Side-chain requirements for an antibody Fv against bovine STARD5

A surface that mixes exposed carboxylates and amides with small apolar patches poses a double problem: a binder must replace the water around the polar groups it buries while fitting closely against the hydrocarbon between them. The site studied here, on StAR-related lipid transfer protein 5 (STARD5) from Bos taurus, was such a surface, formed by the N-terminal helix and neighbouring strand and loop segments. All structures and binding outcomes were computed, and none was measured.

Target sequence: MDLATAAQVSEAVAEKMLQYRRDKSGWKICREGNGVSVSWRPSVEFPGNLYKGEGIVNGTPEQVWDCVKPLAGTLRAQWDENVNSFEIIESLTDTLLFSRTTTPSAVMKLISPRDFVDLILVRTYEDGTISSNAANVEHPSCPPNPAYVRGFNHPCGCFCEPLPGEPNKTSLVTFFQTDLSGYLPQSVVDSFFPRSMAGFYANLEKAVKKFFG

Starting Fv: VH: QVQLQESGPGLVRPSQTLSLTCTVSGYSISSGYSWSWVRQPPGRGLEWIGYIYYSGSTTYNPSLKSRVTMLRDTSKNQFSLRLSSVTAADTAVYYCARLEVTLRGTVYFDYWGQGSLVTVSS VL: DIQMTQSPSSLSASVGDRVTITCRASQDISSYLNWYQQKPGKAPKLLIYYASSLQSGVPSRFSGSGSGTDFTFTISSLQPEDIATYYCQQSYSTPYTFGQGTKVEIK

The two are predicted to dock like this:
Amino acid sequence: MDLATAAQVSEAVAEKMLQYRRDKSGWKICREGNGVSVSWRPSVEFPGNLYKGEGIVNGTPEQVWDCVKPLAGTLRAQWDENVNSFEIIESLTDTLLFSRTTTPSAVMKLISPRDFVDLILVRTYEDGTISSNAANVEHPSCPPNPAYVRGFNHPCGCFCEPLPGEPNKTSLVTFFQTDLSGYLPQSVVDSFFPRSMAGFYANLEKAVKKFFG
Amino acid sequence: QVQLQESGPGLVRPSQTLSLTCTVSGYSISSGYSWSWVRQPPGRGLEWIGYIYYSGSTTYNPSLKSRVTMLRDTSKNQFSLRLSSVTAADTAVYYCARLEVTLRGTVYFDYWGQGSLVTVSS
Amino acid sequence: DIQMTQSPSSLSASVGDRVTITCRASQDISSYLNWYQQKPGKAPKLLIYYASSLQSGVPSRFSGSGSGTDFTFTISSLQPEDIATYYCQQSYSTPYTFGQGTKVEIK
Repeated sequence: MDLATAAQVSEAVAEKMLQYRRDKSGWKICREGNGVSVSWRPSVEFPGNLYKGEGIVNGTPEQVWDCVKPLAGTLRAQWDENVNSFEIIESLTDTLLFSRTTTPSAVMKLISPRDFVDLILVRTYEDGTISSNAANVEHPSCPPNPAYVRGFNHPCGCFCEPLPGEPNKTSLVTFFQTDLSGYLPQSVVDSFFPRSMAGFYANLEKAVKKFFG
Repeated sequence: QVQLQESGPGLVRPSQTLSLTCTVSGYSISSGYSWSWVRQPPGRGLEWIGYIYYSGSTTYNPSLKSRVTMLRDTSKNQFSLRLSSVTAADTAVYYCARLEVTLRGTVYFDYWGQGSLVTVSS
Repeated sequence: DIQMTQSPSSLSASVGDRVTITCRASQDISSYLNWYQQKPGKAPKLLIYYASSLQSGVPSRFSGSGSGTDFTFTISSLQPEDIATYYCQQSYSTPYTFGQGTKVEIK
């Protein structure tokens, strides 16, 4: 996929992410505590849920971004228990790239390892917000691998937002709508994502302290 | 309902510039999508010429890039094609078309104009 | 540029016959292939996108399959209104390129 085609696809994904960020209606809280809120609504992309995580992270926007960015030099795989590996397959620009992410087994091995092939766009905004915007794509260098179940990310990512007057704190809003594929009980899926999202924020807080504190 | 309509001269002399305009109704060309030109020589296949993105940037087929300019007039909801230094090989039906982009990473031409035959002849 | 080769260039079949058209890409394009129908004097019409996804309003007798370099378009039971030229088109990379077309006629 060339730059012109990938730019159009990734811009469409980024606009959808921005719509999710701005839409205040239809969300149901499913987990709340320790300064973190996880909400859900039915996905319009597939028969599953769109999840939103909201939390304040003790760290500068730059420090938090270095921990979560889906770019070269990310710290993500060093601390995120749901990311076994993150590989850049092809970079079209410094902010537009193809990646392969692998996950470990989860829920007492009920969820076997997945891999995900995504097109990723990073945007910056005038207020200093940085967003990541990802969605599933095929890439000839990443055919299905029998060691993994190929997952499917519908538009997902995060908004890493400065807080006015609080330079050492960051608002991180995450969106997640993933088809894990395979034959999984819906109750397992519905309990896994909210727990994993809450754990993501807790582990991120520790990671920011570890790498920058 | 989105509609596209080509307009312009049906006859152009060799070495001159071919100019066509696509008028769009039912959607603002500055609000989304890519707005494309595709041509078809008589009795032959389709060739993509290029598009103008809703933000104004352009992408052209490399085989035509040196001779092609696309512009838009957002106040009239129109986009245009200029093809310089034409020859008989540029005789074709010229279509304007909207390029749809899906969240699943696919692109395709969903709305087309009726086509306008442009003949290059002395 | 990615070259798209269709086969056959033309065919004749009876109403009710199964019709198959193939398209080969000069490189791996994953599933980024579309199929269009063009009736005489008309603009092309999208039938199938992403190799196998049927566009809204398109009859279920049309189908597509394949990935990588080899793709197949099928009409399960040819109808009189299916007389047209059919084009594959890759949407993997610019310049977007079309096959040369396959003309389908009724015997």

Numbering runs sequentially along each chain, without an antibody scheme, and binder residues are marked VH or VL.

1. The first step combined VH Y54R in CDR-H2 with VL Y50R/Q55E in CDR-L2. Of the original residues, only VL Y50 made steady contact, lying against target E138. With these mutations installed, the Fv was predicted to be a superior binder and became the running best. VH R54 formed a salt bridge with target E15, while VL R50 and E55 held no steady contact. The new charge pair plausibly helped, although its contribution was not isolated.

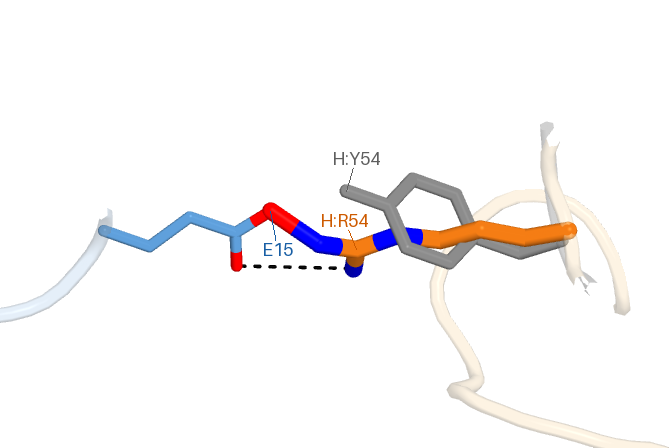
VH Y54R beside target E15, with the old side chain in gray, the new in orange and target residues in blue. Here and below, any dashes link polar atoms that lie close in one sampled model; a bond that most other predictions lack is treated as absent in the text.

2. VH T59F/T102W enlarged two threonines, in CDR-H2 and CDR-H3, that grazed target A4 and V9 respectively. Computed affinity turned out far lower, and the pair was discarded. VH F59 rested on target A4, while VH W102 met target M1, V9 and V137 and made hydrogen bonds to K16 and N136. However, VH L103 lost target A12 and V13, and VH S34 lost its bond to target Q8. The added bulk may have bought new contacts by disturbing a better fit along the helix.

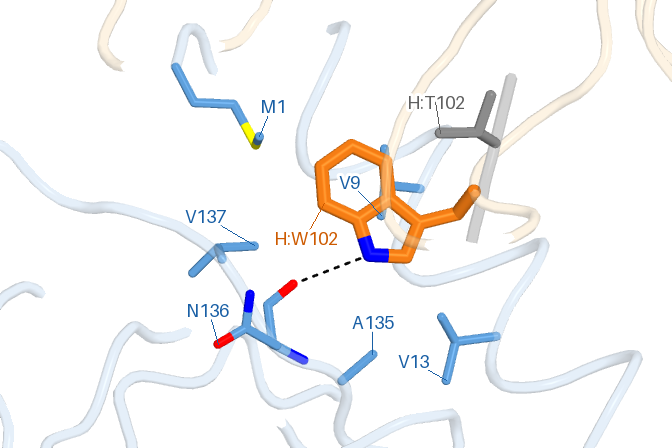
VH T102W with target M1, V9, V13, A135, N136 and V137.

3. VH R54Y/T106V and VL E55Q restored two starting residues and altered CDR-H3. Only VH R54, paired with target E15, had been in steady contact. So engineered, the Fv was modelled as a looser partner and was set aside. VH Y54 merely brushed target E15, and the other new residues made no steady contact. Losing the charge pair was a likely cost, even though VL R50 gained a salt bridge to target E138.

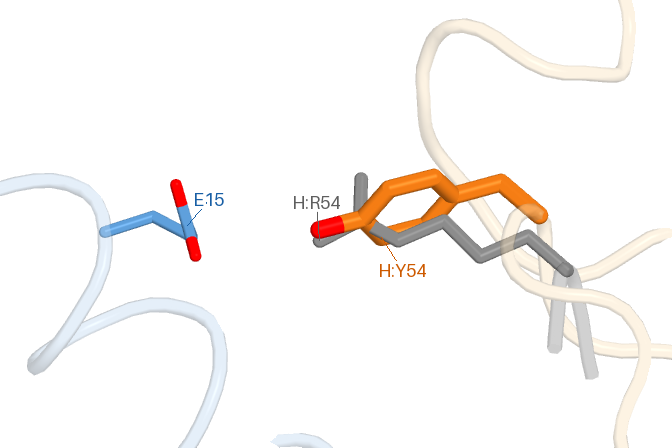
VH R54Y beside target E15.

4. VH R54Y/L103M and VL E55Q joined the same reversions to replacement of a CDR-H3 leucine seated among target A12, V13, K16 and P155. When the binder carried them, its predicted affinity fell, and the running best stood. Methionine reached the same residues as leucine, whereas the salt bridge to target E15 again disappeared. This pointed to the shared reversions, leaving methionine's own effect unresolved.

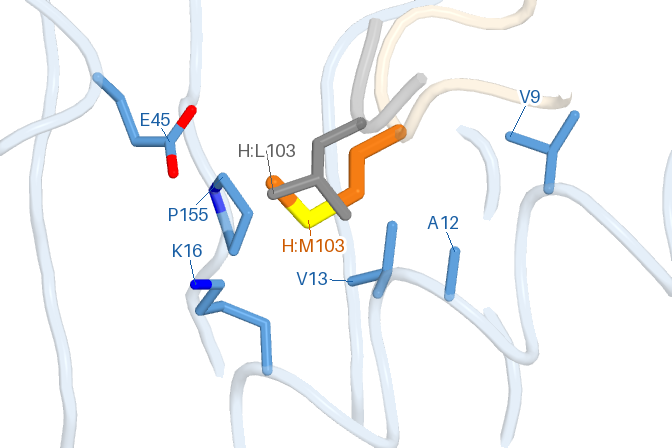
VH L103M with target V9, A12, V13, K16, E45 and P155.

5. VH R54Y/R104Y/T106V and VL E55Q repeated step 3 and also replaced a CDR-H3 arginine that skimmed target N136. Predicted binding was better than that of the running best, and all four mutations were carried forward. VH Y104 lay against target A135, N136, F152, H154 and P155 and hydrogen-bonded to H154. As the sole difference from step 3, VH R104Y accounted for the turnaround. Tyrosine probably suited this partly aromatic patch by offering a broad, rigid ring together with a polar group.

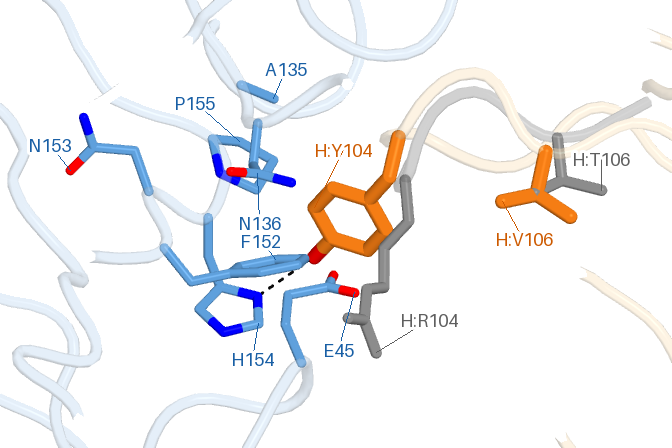
VH R104Y/T106V with target E45, A135, N136 and F152 to P155.

6. VL Y32M replaced a CDR-L1 tyrosine that contacted target M1 and E138 and hydrogen-bonded to the latter's backbone. The variant was expected to bind far more weakly than the running best and was dropped. Methionine retained only the packing against target E138, and both VH S34 and VH Y51 lost their original bonds to target Q8. The ring and hydroxyl may have helped position the whole Fv.

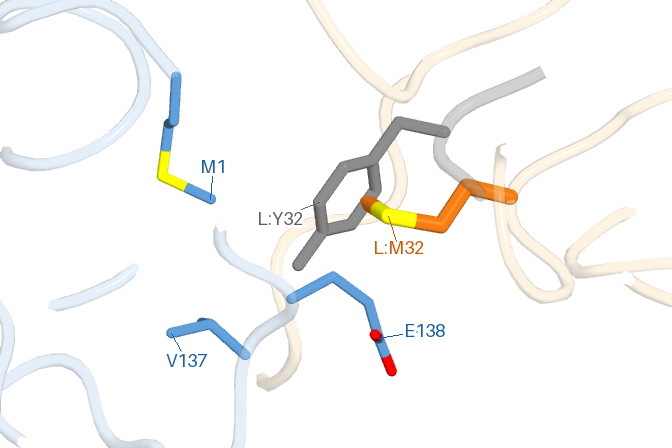
VL Y32M with target M1, V137 and E138.

7. VL R24Q/S91T changed a CDR-L1 arginine without steady contacts and a CDR-L3 serine that just reached target T5. With both installed, the Fv was predicted to be a roughly equivalent binder, and neither was kept. Neither new residue engaged the target, consistent with peripheral roles. Some contacts elsewhere lapsed, including the bond from VH S34 to target Q8, without evident cost.

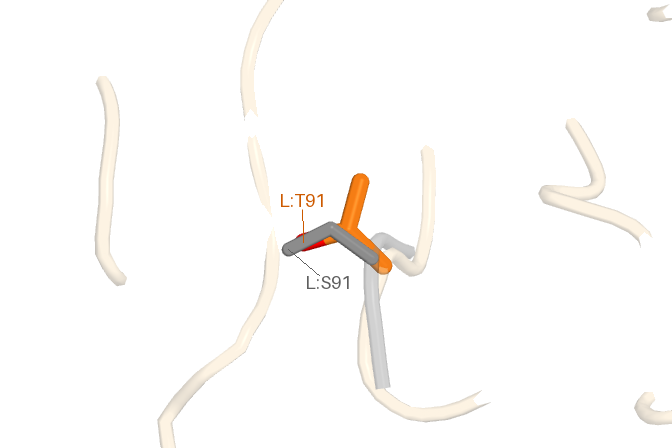
Close-up of VL S91T.

8. VH S34T and VL Q55E altered the CDR-H1 serine bonded to target Q8 and a glutamine with no steady partner. Modelled affinity turned out essentially unchanged, leaving the running best in place. Threonine preserved the bond, presumably because it also carries a hydroxyl, and VL E55 remained unengaged. VH V101 and L103 lost some packing.

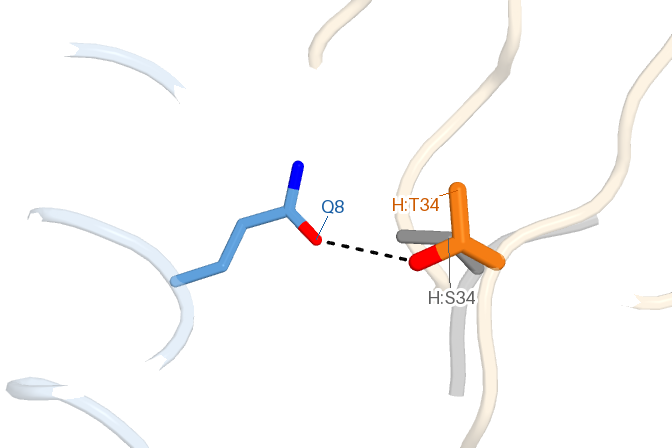
VH S34T beside target Q8.

9. VH T102K/V106T accompanied VL Y92W in CDR-L3. VH T102 had grazed target V9, VH V106 lacked a steady partner, and VL Y92 had contacted target M1 and P140 while bonding to the M1 backbone. The engineered Fv was predicted to be about as tight a partner and was not adopted. VL W92 bonded to target M1 backbone to backbone and extended its packing to F98 and H139, while the mutated VH residues gained nothing. Lost bonds from VH S34 and Y51 to target Q8 may have offset the larger ring's reach.

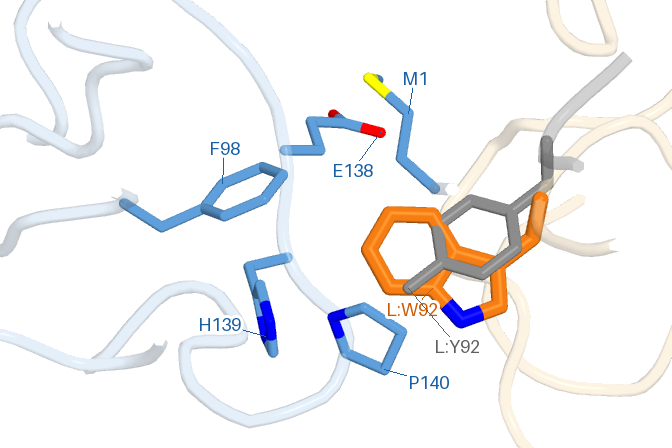
VL Y92W with target M1, F98, E138, H139 and P140.

10. VH E100Y replaced a CDR-H3 glutamate that had no steady target contact. When the binder carried it, predicted affinity rose, giving a new running best. The tyrosine made no steady contact either, and VH Y51 ceased to lie against target Q8, so the contacts did not explain the gain. Removing negative charge near an acidic site, or supporting the loop's conformation, were possible causes.

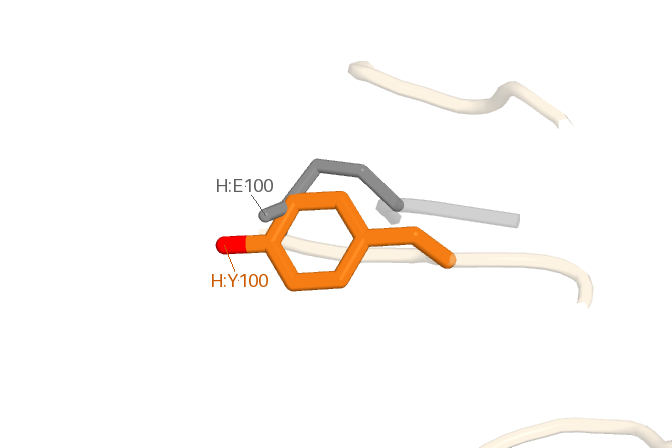
Close-up of VH E100Y.

11. VH Y100E/T102P/V106T changed three CDR-H3 residues, of which only VH T102 lightly met the target, at V9 and A12. Computed binding was far worse than that of the running best, which was retained. VH E100 and P102 had no steady contacts, and VH T106 brushed target V9. Reversing step 10 probably contributed, and proline, which restricts the backbone and lacks an amide hydrogen, may also have strained the loop.

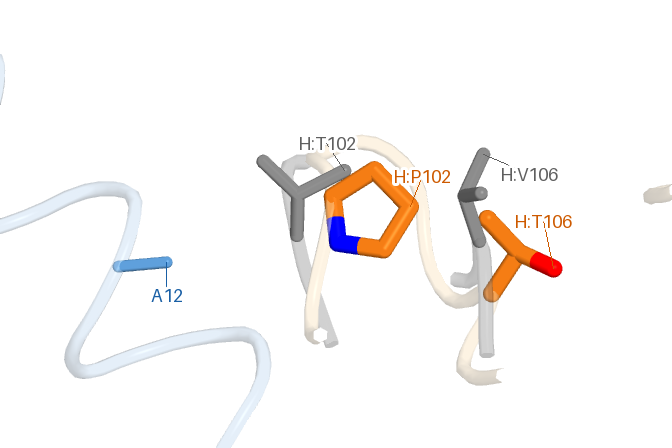
VH T102P/V106T with target A12.

12. VH Y54H replaced a tyrosine that by now hydrogen-bonded to target E11. The variant was expected to bind on par with the running best and was not kept. Histidine scarcely reached target E11, suggesting that this bond added little, perhaps because water could satisfy the carboxylate equally well.

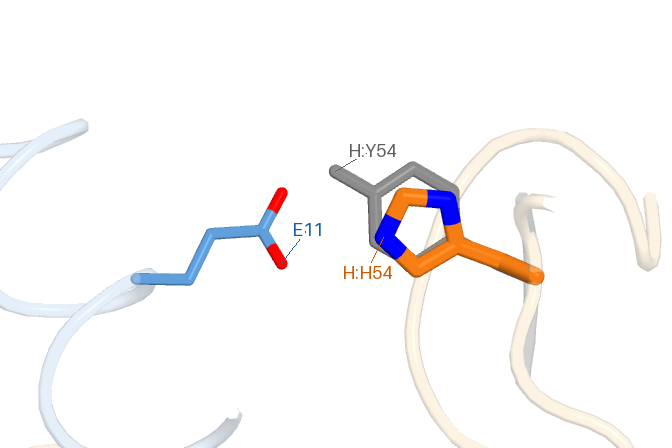
VH Y54H beside target E11.

13. VH V106T exchanged a valine lacking steady contact for a polar residue of similar shape. With it installed, the Fv was modelled as a comparable binder, and valine stayed. Threonine likewise found no steady partner, and VL R50 lost its salt bridge to target E138. Neither that bridge nor the valine therefore appeared essential.

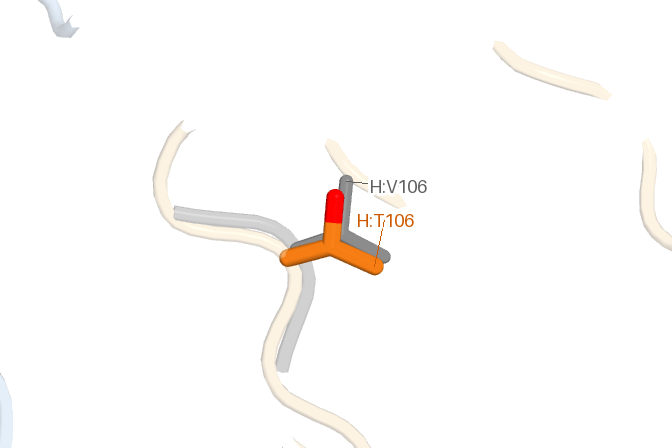
Close-up of VH V106T.

14. VH Y54H/Y100E removed one tyrosine bonded to target E11 and another without steady contact. Predicted affinity turned out lower, and the pair was rejected. Neither replacement engaged the target, and VH V101, VH L103 and VL Y32 each lost some packing. Since VH Y54H alone had been neutral, the glutamate was the likelier cause. The larger loss in step 11 accordingly hinted at a further penalty from proline.

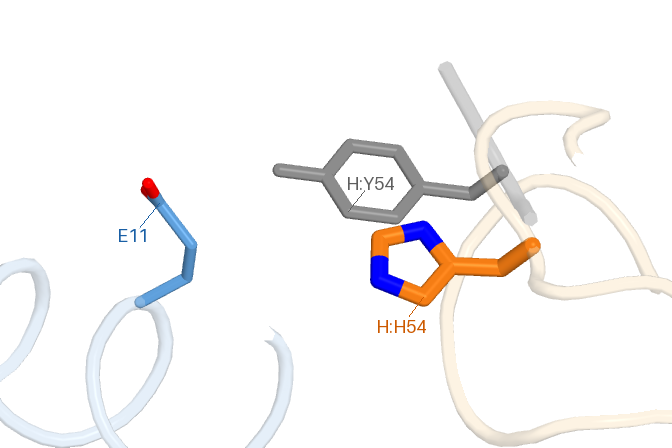
VH Y54H with target E11.

The best design overall arose in step 10. It carried VH E100Y/R104Y/T106V and VL Y50R, had a confidently modelled interface, and was predicted to bind far better than the starting Fv.

Final Fv: VH: QVQLQESGPGLVRPSQTLSLTCTVSGYSISSGYSWSWVRQPPGRGLEWIGYIYYSGSTTYNPSLKSRVTMLRDTSKNQFSLRLSSVTAADTAVYYCARLYVTLYGVVYFDYWGQGSLVTVSS VL: DIQMTQSPSSLSASVGDRVTITCRASQDISSYLNWYQQKPGKAPKLLIYRASSLQSGVPSRFSGSGSGTDFTFTISSLQPEDIATYYCQQSYSTPYTFGQGTKVEIK

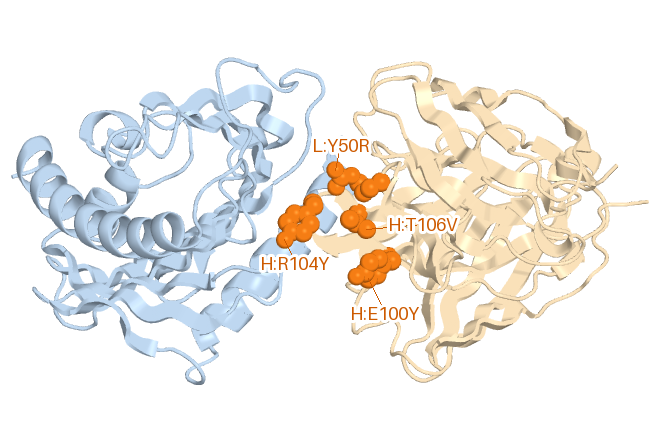
The final complex, with the target pale blue, the binder pale orange and side chains differing from the start as orange spheres.

The predictions favored tyrosine at three positions: VH 104 against the target patch around F152 and H154, VL 32 against target M1 and E138, and VH 100, where it outperformed glutamate without steady contact. In the preferred interface, apolar VH V101 and L103 covered the target helix, VH S34 and Y51 bonded to target Q8, and VL residues 92 to 96 held the target's N-terminus. Arginine at VH 54 appeared useful opposite target E15 but was never combined with VH Y104. Conservative changes at VH 34 and 106 were tolerated. The predictions disfavored methionine at VL 32, glutamate at VH 100, and the combinations that placed tryptophan or proline at VH 102.